# Designing a minibinder against ParE

The target is the plasmid stabilization system protein ParE from Cytophagales.

Target sequence: MKTVWTPLGLKSLDKTTNFIEEQWNEDVVDNFLDQLDERIEQLKRNPRIGPTYGQTEFRQLLIHPLVTLYYELKTDYISLTLVWANKKDPDELREELKRM

Starting binder sequence: MNYEEIMEAFENFLEAIEESDLDDDEFFSRLYASLRLLMAGRIEESFKELGKLVKEYKGNELAKKILAKIIKANAAILGISEEELKKKLEEALQ

A model of the two together, with the target as the first chain:
Amino acid sequence: MKTVWTPLGLKSLDKTTNFIEEQWNEDVVDNFLDQLDERIEQLKRNPRIGPTYGQTEFRQLLIHPLVTLYYELKTDYISLTLVWANKKDPDELREELKRM
Amino acid sequence: MNYEEIMEAFENFLEAIEESDLDDDEFFSRLYASLRLLMAGRIEESFKELGKLVKEYKGNELAKKILAKIIKANAAILGISEEELKKKLEEALQ
Repeated sequence: MKTVWTPLGLKSLDKTTNFIEEQWNEDVVDNFLDQLDERIEQLKRNPRIGPTYGQTEFRQLLIHPLVTLYYELKTDYISLTLVWANKKDPDELREELKRM
Repeated sequence: MNYEEIMEAFENFLEAIEESDLDDDEFFSRLYASLRLLMAGRIEESFKELGKLVKEYKGNELAKKILAKIIKANAAILGISEEELKKKLEEALQ
């Protein structure tokens, strides 16, 4: 199944890589991006790998201890919708996903 | 605990939840919620949620195997022993 990044997904990915670099360093960012690529390939092979997020249509894929990818199964593709830094307030996560 | 040890604990966590034969979306959704609380620094809320899962699923052998691995991974992330974490989970429910 193919994957497509939303504009918010790409924007939140950029914010997340900046956060990781600030917390650790550029080598950790490179490792994270490699992990992200690997996890996306696993997602393509098993689109239901991530559990649902509450009572929503979003699913969650852990990429890193501090990073979760929220995605949605569309008819013909997987929408990569939001990259979330797990240190952020979980109550804000629900509001972010409602706006989509 | 250094970054490599945290990443190893995380990989063990993923293996426990994604290679499981358990088909219970609610169980895994609640595990993810507990992890988000932990990473957000809301530690007592995280322990309460995980403790509830341990209690609610004690009759489910597949879930118990997963939870044992999750406790091991969380203890490693927190830099405490598994025995200490189990105690904190029980205390959070009281």

All structures and effects on binding described here come from computation, not experiment.

## Around the target's Pro65, Pro90 and Thr52

What does Phe10Leu do in the binder's first helix, where phenylalanine lies against the target's Leu62, Ile63, His64 and Pro65? Predicted binding is sharply reduced, and the starting sequence remains the working design. No reliable bound arrangement emerges, suggesting that leucine is too small to replace the ring across this patch.

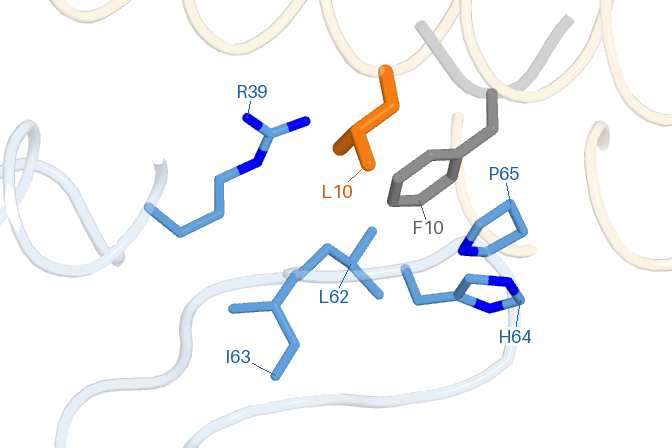
Phe10Leu beside target Leu62 through Pro65, with the old side chain gray, the new one orange and target residues blue. Each close-up shows one of several predicted models, with close polar atoms joined by dashes; the text follows the consensus of the predictions, so the two can differ.

Binder Met39, in the second helix, touches the target's Pro65, Leu66 and Asn86. How does Met39Glu fare? It scores far below the working design and cannot be placed confidently. Burying a charge against this largely nonpolar surface is probably costly.

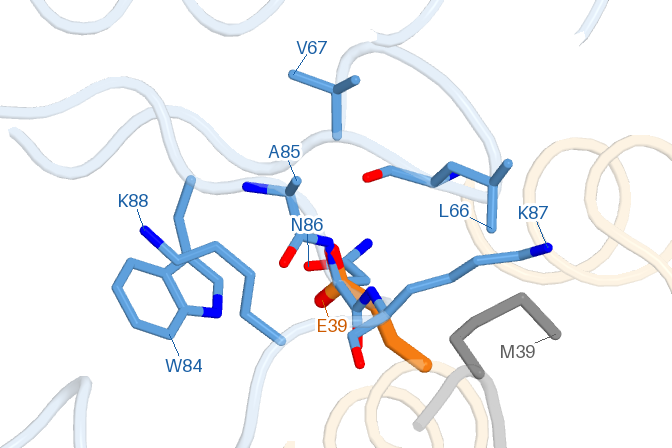
Met39Glu, overlaid on the earlier design's pose, near target Leu66, Trp84 and Asn86.

What follows from Leu37Tyr+Arg42Tyr, where binder Leu37 grazes target Pro90 and the binder's loop residue Arg42 forms salt bridges with target Asp89 and Asp91? Predicted binding is about unchanged, and the pair is not kept. Tyr37 still only brushes Pro90, Tyr42 rests on that proline, and binder Ala40 reaches target Lys87. The new packing may offset the lost salt bridges.

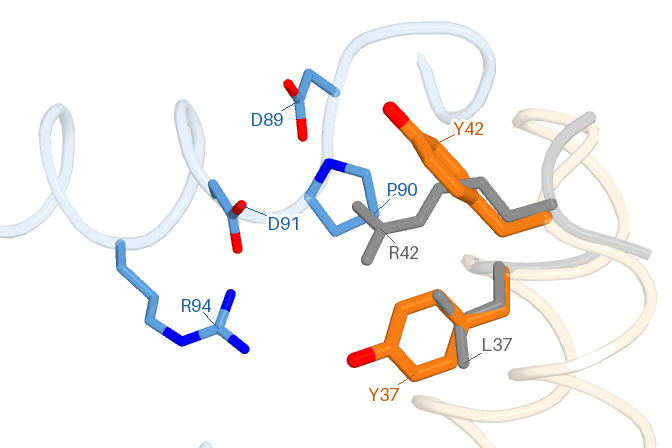
Leu37Tyr+Arg42Tyr near target Asp89, Pro90 and Asp91.

In the binder's second helix, Ser29 hydrogen-bonds to the backbone of target Thr52, while Tyr32 covers target Pro51, Gln60 and Leu62. What about Ser29Ala+Tyr32Arg? It is expected to reduce affinity greatly, and no convincing complex forms. Losing the serine hydroxyl, trading the ring for a charge, or both could be responsible.

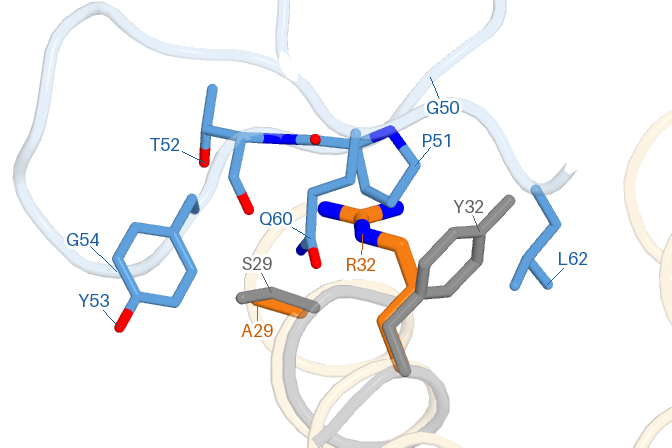
Ser29Ala+Tyr32Arg, overlaid on the earlier design's pose, near target Pro51, Thr52, Gln60 and Leu62.

How does Asp25Leu compare, given that this second-helix aspartate sits against target Thr52 and hydrogen-bonds to its side chain and backbone? It scores far below the working design, with its placement uncertain. Leucine cannot make those hydrogen bonds, which probably anchor this end of the helix.

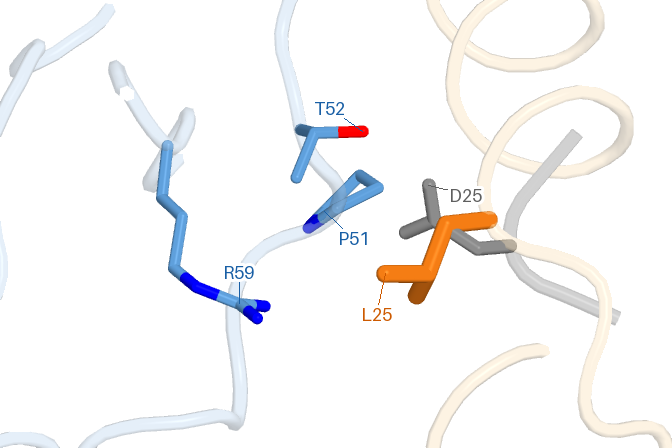
Asp25Leu near target Pro51, Thr52 and Arg59.

## The target's Leu62 and the helices behind the binding face

Binder Leu35 touches target Leu62, while Glu49, in the binder's third helix, has no steady target contact. What does Leu35Phe+Glu49Ile do? Predicted binding is improved, and this becomes the working design. Phe35 spans target Leu62 and Pro65, while Ile49 stays off the interface. Binder Tyr32 adds packing against target Leu61, and binder Arg42 against target Pro90. The larger ring plausibly fills the interface better, although neither mutation is tested alone.

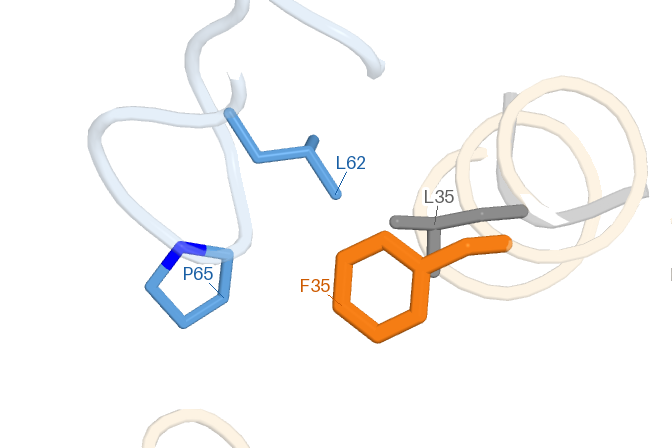
Leu35Phe beside target Leu62 and Pro65.

What happens with Ala73Leu, at a fourth-helix position with no lasting target contact? It is expected to enhance affinity and joins the working design. Leu73 also stays off the target. Binder Glu18 gains a hydrogen bond to target Gln42, while binder Ile6, Phe13 and Asp25 lose packing against target Pro65, Leu62 and Pro51, respectively. These contacts do not explain the gain; better packing within the binder is one possibility.

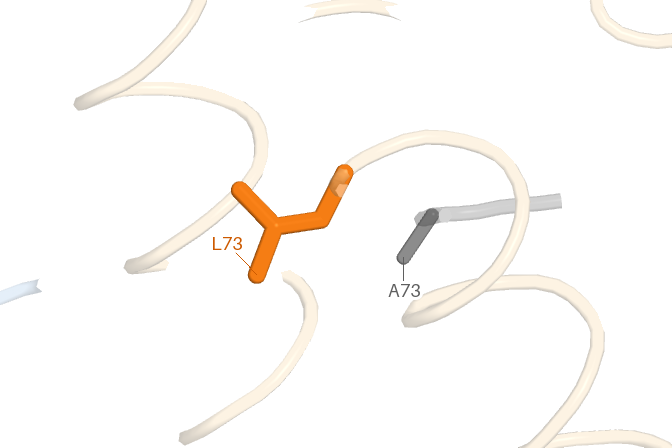
Ala73Leu, with no target residue near enough to draw.

## The first two helices and the adjoining loop

Binder Met7 lies against target His64 and Pro65, and binder Glu18 now hydrogen-bonds to target Gln42. How does Met7Arg+Glu18Lys fare? Predicted binding is greatly reduced, with no dependable placement. Arginine may suit methionine's packing site poorly, and lysine may be repelled by the target's nearby Arg39, but their effects cannot be separated.

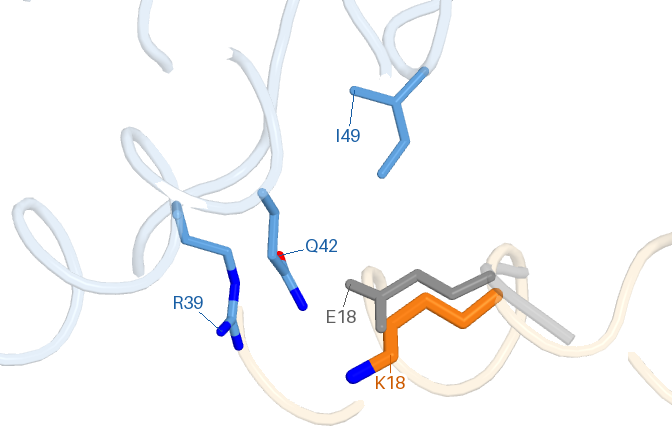
Glu18Lys, overlaid on the earlier design's pose, near target Arg39, Gln42 and Ile49.

What about Met39Leu+Arg42Asn, where the methionine touches target Pro65 and Asn86 and the arginine engages target Asp89, Pro90 and Asp91? The variant scores far below the working design. Leu39 keeps methionine's partners and adds target Leu66, but Asn42 makes no steady contact, and binder Tyr32 loses target Leu61. The disengaged loop is a likely cause, though leucine's branched shape may contribute.

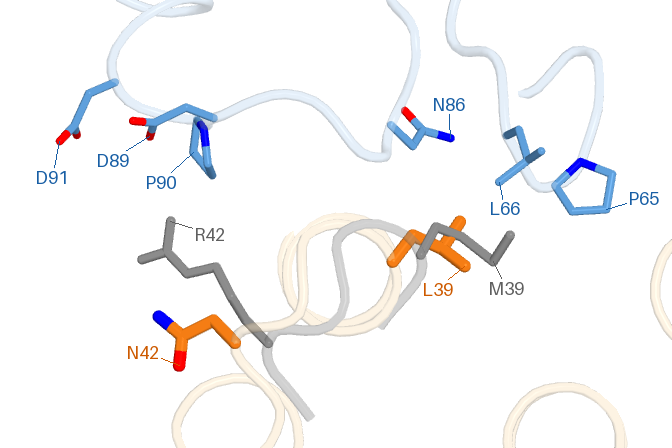
Met39Leu+Arg42Asn near target Pro65, Leu66, Asn86 and Asp89 through Asp91.

Binder Glu18 bonds to target Gln42, and binder Tyr32 spans target Pro51, Gln60, Leu61 and Leu62. What does Glu18Asp+Tyr32Gln do? It is expected to reduce affinity sharply and yields no trustworthy complex. As with the earlier arginine at position 32, losing the ring is a plausible cause, but both variants carry another mutation, and here the shorter aspartate may not reach Gln42.

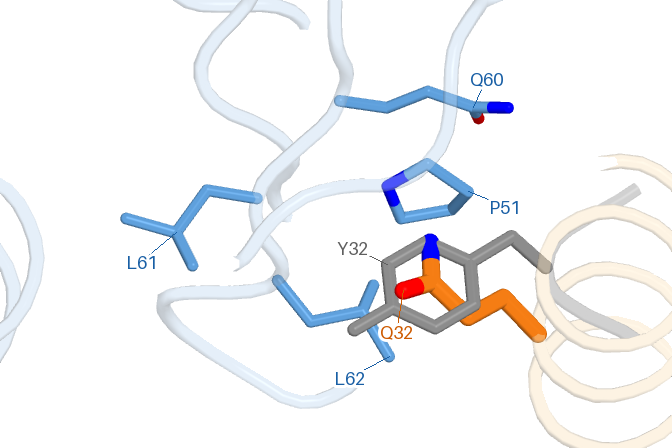
Tyr32Gln beside target Pro51, Gln60, Leu61 and Leu62.

What comes of Glu11Lys, which reverses a first-helix charge that only skims target Gln35? Predicted binding is essentially unchanged, so the working design keeps glutamate. Lys11 has no steady target partner, suggesting that this position contributes little.

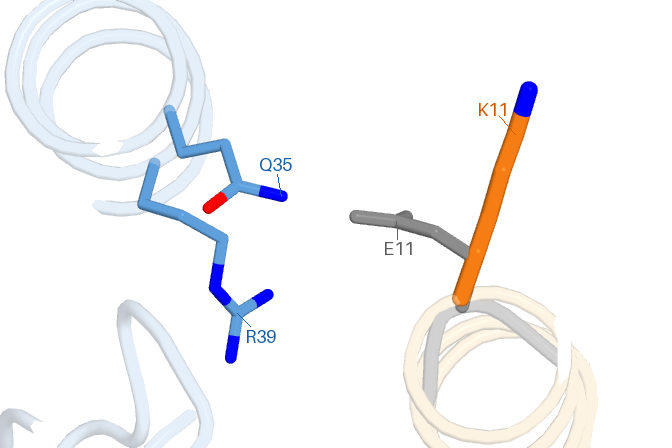
Glu11Lys near target Gln35 and Arg39.

Binder Phe28 rests on target Pro51, while binder Ala40 touches target Pro90 and shares a backbone hydrogen bond with target Asn86. How does Phe28Ile+Ala40Glu compare? It scores far below the working design. Ile28 retains Pro51, but Glu40 exchanges alanine's contacts for target Lys87. The hydrogen bonds from binder Glu18 and Ser29 disappear, as does binder Asp25's packing on target Thr52, although binder Ile6, Phe13 and Asp25 regain earlier contacts. Either mutation could be shifting how the binder sits.

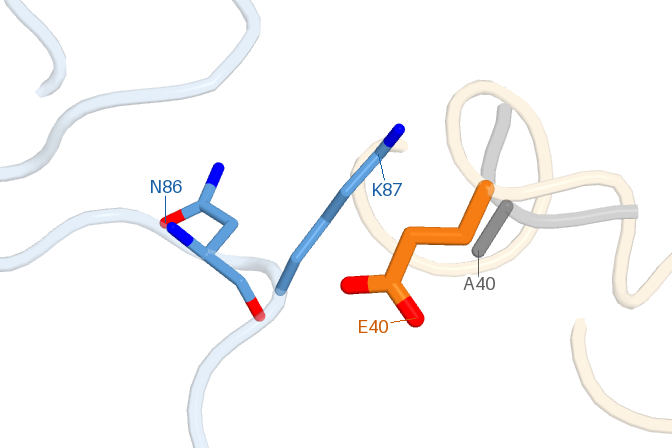
Ala40Glu near target Asn86 and Lys87, with the old binder overlaid on the new pose.

What does Ala40Trp do alone, at that same site beside target Asn86 and Pro90? Predicted binding is reduced. Tryptophan spreads across target Lys87, Lys88, Asp89 and Pro90, and binder Met39 gains target Leu66. However, the backbone bond to Asn86 is lost, along with binder Arg42's salt bridges and binder Arg36's contact with target Leu93. Bulk here probably prevents the close approach that alanine allows.

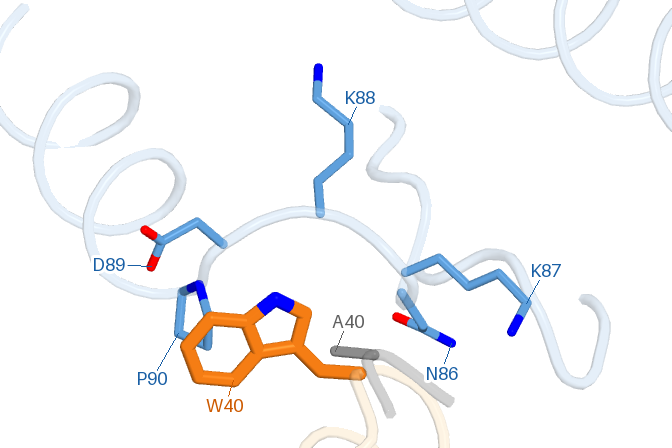
Ala40Trp beside target Asn86 through Pro90.

Binder Glu11 grazes target Gln35, and binder Glu26, in the second helix, has no steady target partner. What follows from Glu11Lys+Glu26Asp? The pair is expected to reduce affinity greatly. Neither new residue holds the target. Binder Glu18, Phe35 and Arg36 lose target Gln42, Pro65 and Tyr53, respectively, while binder Ile6, Phe13 and Asp25 recover earlier packing. Because Glu11Lys alone is about neutral, suspicion falls on Glu26Asp or the combination. Aspartate favors helices less than glutamate does, but direct contacts offer no explanation.

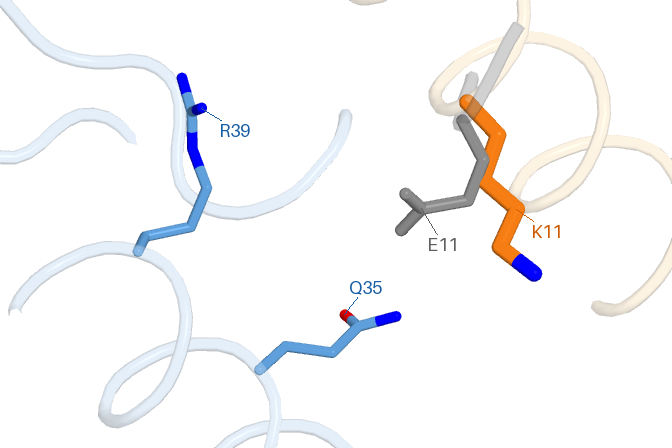
Glu11Lys beside target Gln35 and Arg39.

How does Tyr3Ala+Asp25Gln fare, where the tyrosine touches target Val28 and hydrogen-bonds to target His64, and the aspartate bonds to target Thr52? Predicted binding is strongly reduced, with no reliable bound arrangement. Together with Asp25Leu, this suggests that Thr52 favors aspartate's length and charge, though removing the tyrosine could also account for the loss.

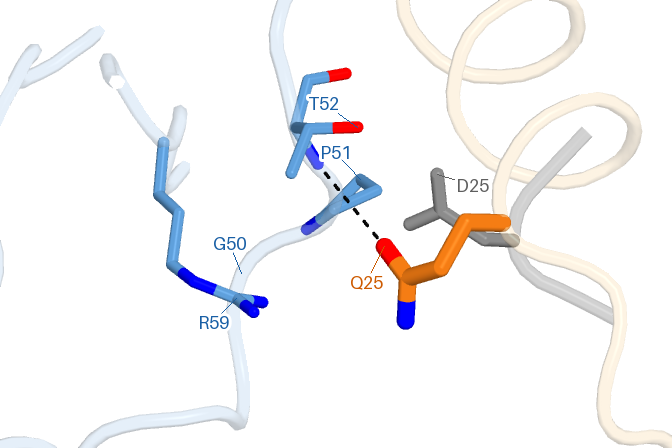
Asp25Gln near target Pro51, Thr52 and Arg59.

What about Phe28Val+Ala40Glu, replacing the ring on target Pro51 and the alanine against target Asn86 and Pro90? It scores far below the working design. Val28 still meets Pro51, but Glu40 only brushes Asn86, without the backbone bond. Binder Asp25 gains target Pro51, while binder Glu18 loses target Gln42 and binder Arg36 loses target Tyr53 and Leu93. Crowding at position 40 fits every replacement tried there, although the smaller residue at 28 may share the blame.

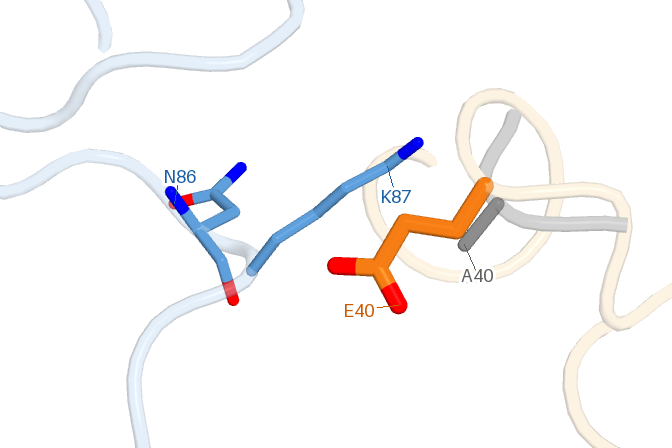
Ala40Glu beside target Asn86 and Lys87, with the old binder superimposed on the new pose.

## Charged positions in the loop and third helix

Binder Arg42 pairs with target Asp89 and Asp91 and leans on target Pro90. What does Arg42Glu do? It is expected to reduce affinity. Glu42 makes no lasting contact and is probably repelled by the aspartates. Packing may matter alongside charge, since the variant with tyrosine here touches Pro90 and holds its score without salt bridges.

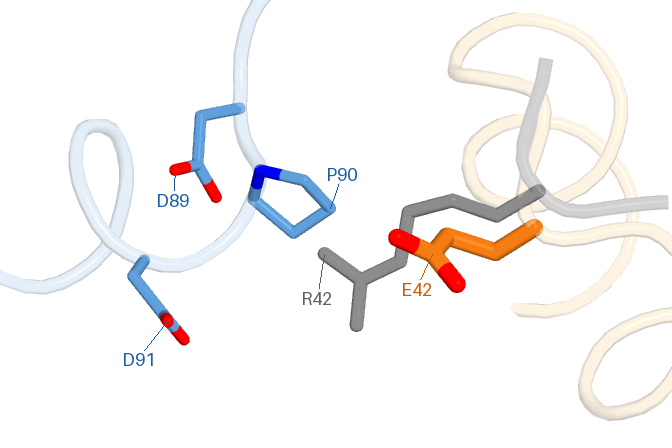
Arg42Glu near target Asp89, Pro90 and Asp91.

How does Lys52Glu compare, at a position in the binder's third helix with no steady target contact? Predicted binding is about unchanged, and the mutation is not kept. The glutamate also stays off the interface, which probably explains the tolerance.

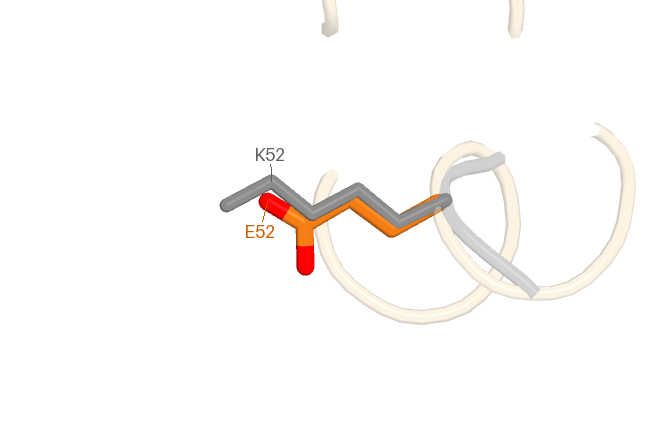
Lys52Glu, with no target residue close enough to show.

## What ParE wants from a binder

The best design carries Leu35Phe+Glu49Ile+Ala73Leu. It scores far above the starting design, and its interface is predicted with confidence.

Final binder sequence: MNYEEIMEAFENFLEAIEESDLDDDEFFSRLYASFRLLMAGRIEESFKILGKLVKEYKGNELAKKILAKIIKLNAAILGISEEELKKKLEEALQ

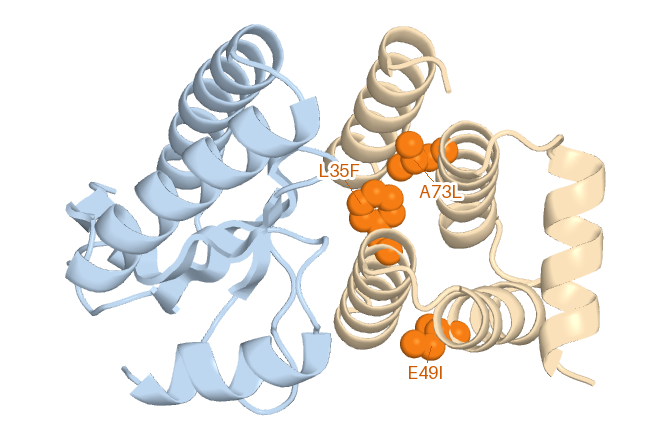
The final complex, with the target pale blue, the binder pale orange and side chains that differ from the start as orange spheres.

The predictions favor broad, largely nonpolar coverage of the target from Leu62 to Pro65: aromatic rings at binder positions 10, 32 and 35, with methionines at 7 and 39. Single mutations support Phe10 and Met39, while the evidence for the others comes from pairs.

Around this center, they favor binder Asp25 bonding to target Thr52, a small Ala40 that lets the backbone meet target Asn86, and Arg42 reaching target Asp89, Pro90 and Asp91. Binder Tyr3, Glu18, Phe28 and Ser29 add contacts whose individual value is unresolved. Binder Arg36, never mutated, hydrogen-bonds to target Gln60 and Tyr70. Positions off the interface can also improve predicted binding, as Leu73 shows.

The predictions disfavor shrinking binder position 10 to leucine, placing negative charge at 39 or 42, removing the aspartate at 25, and adding bulk at 40, even when that bulk touches more of the target.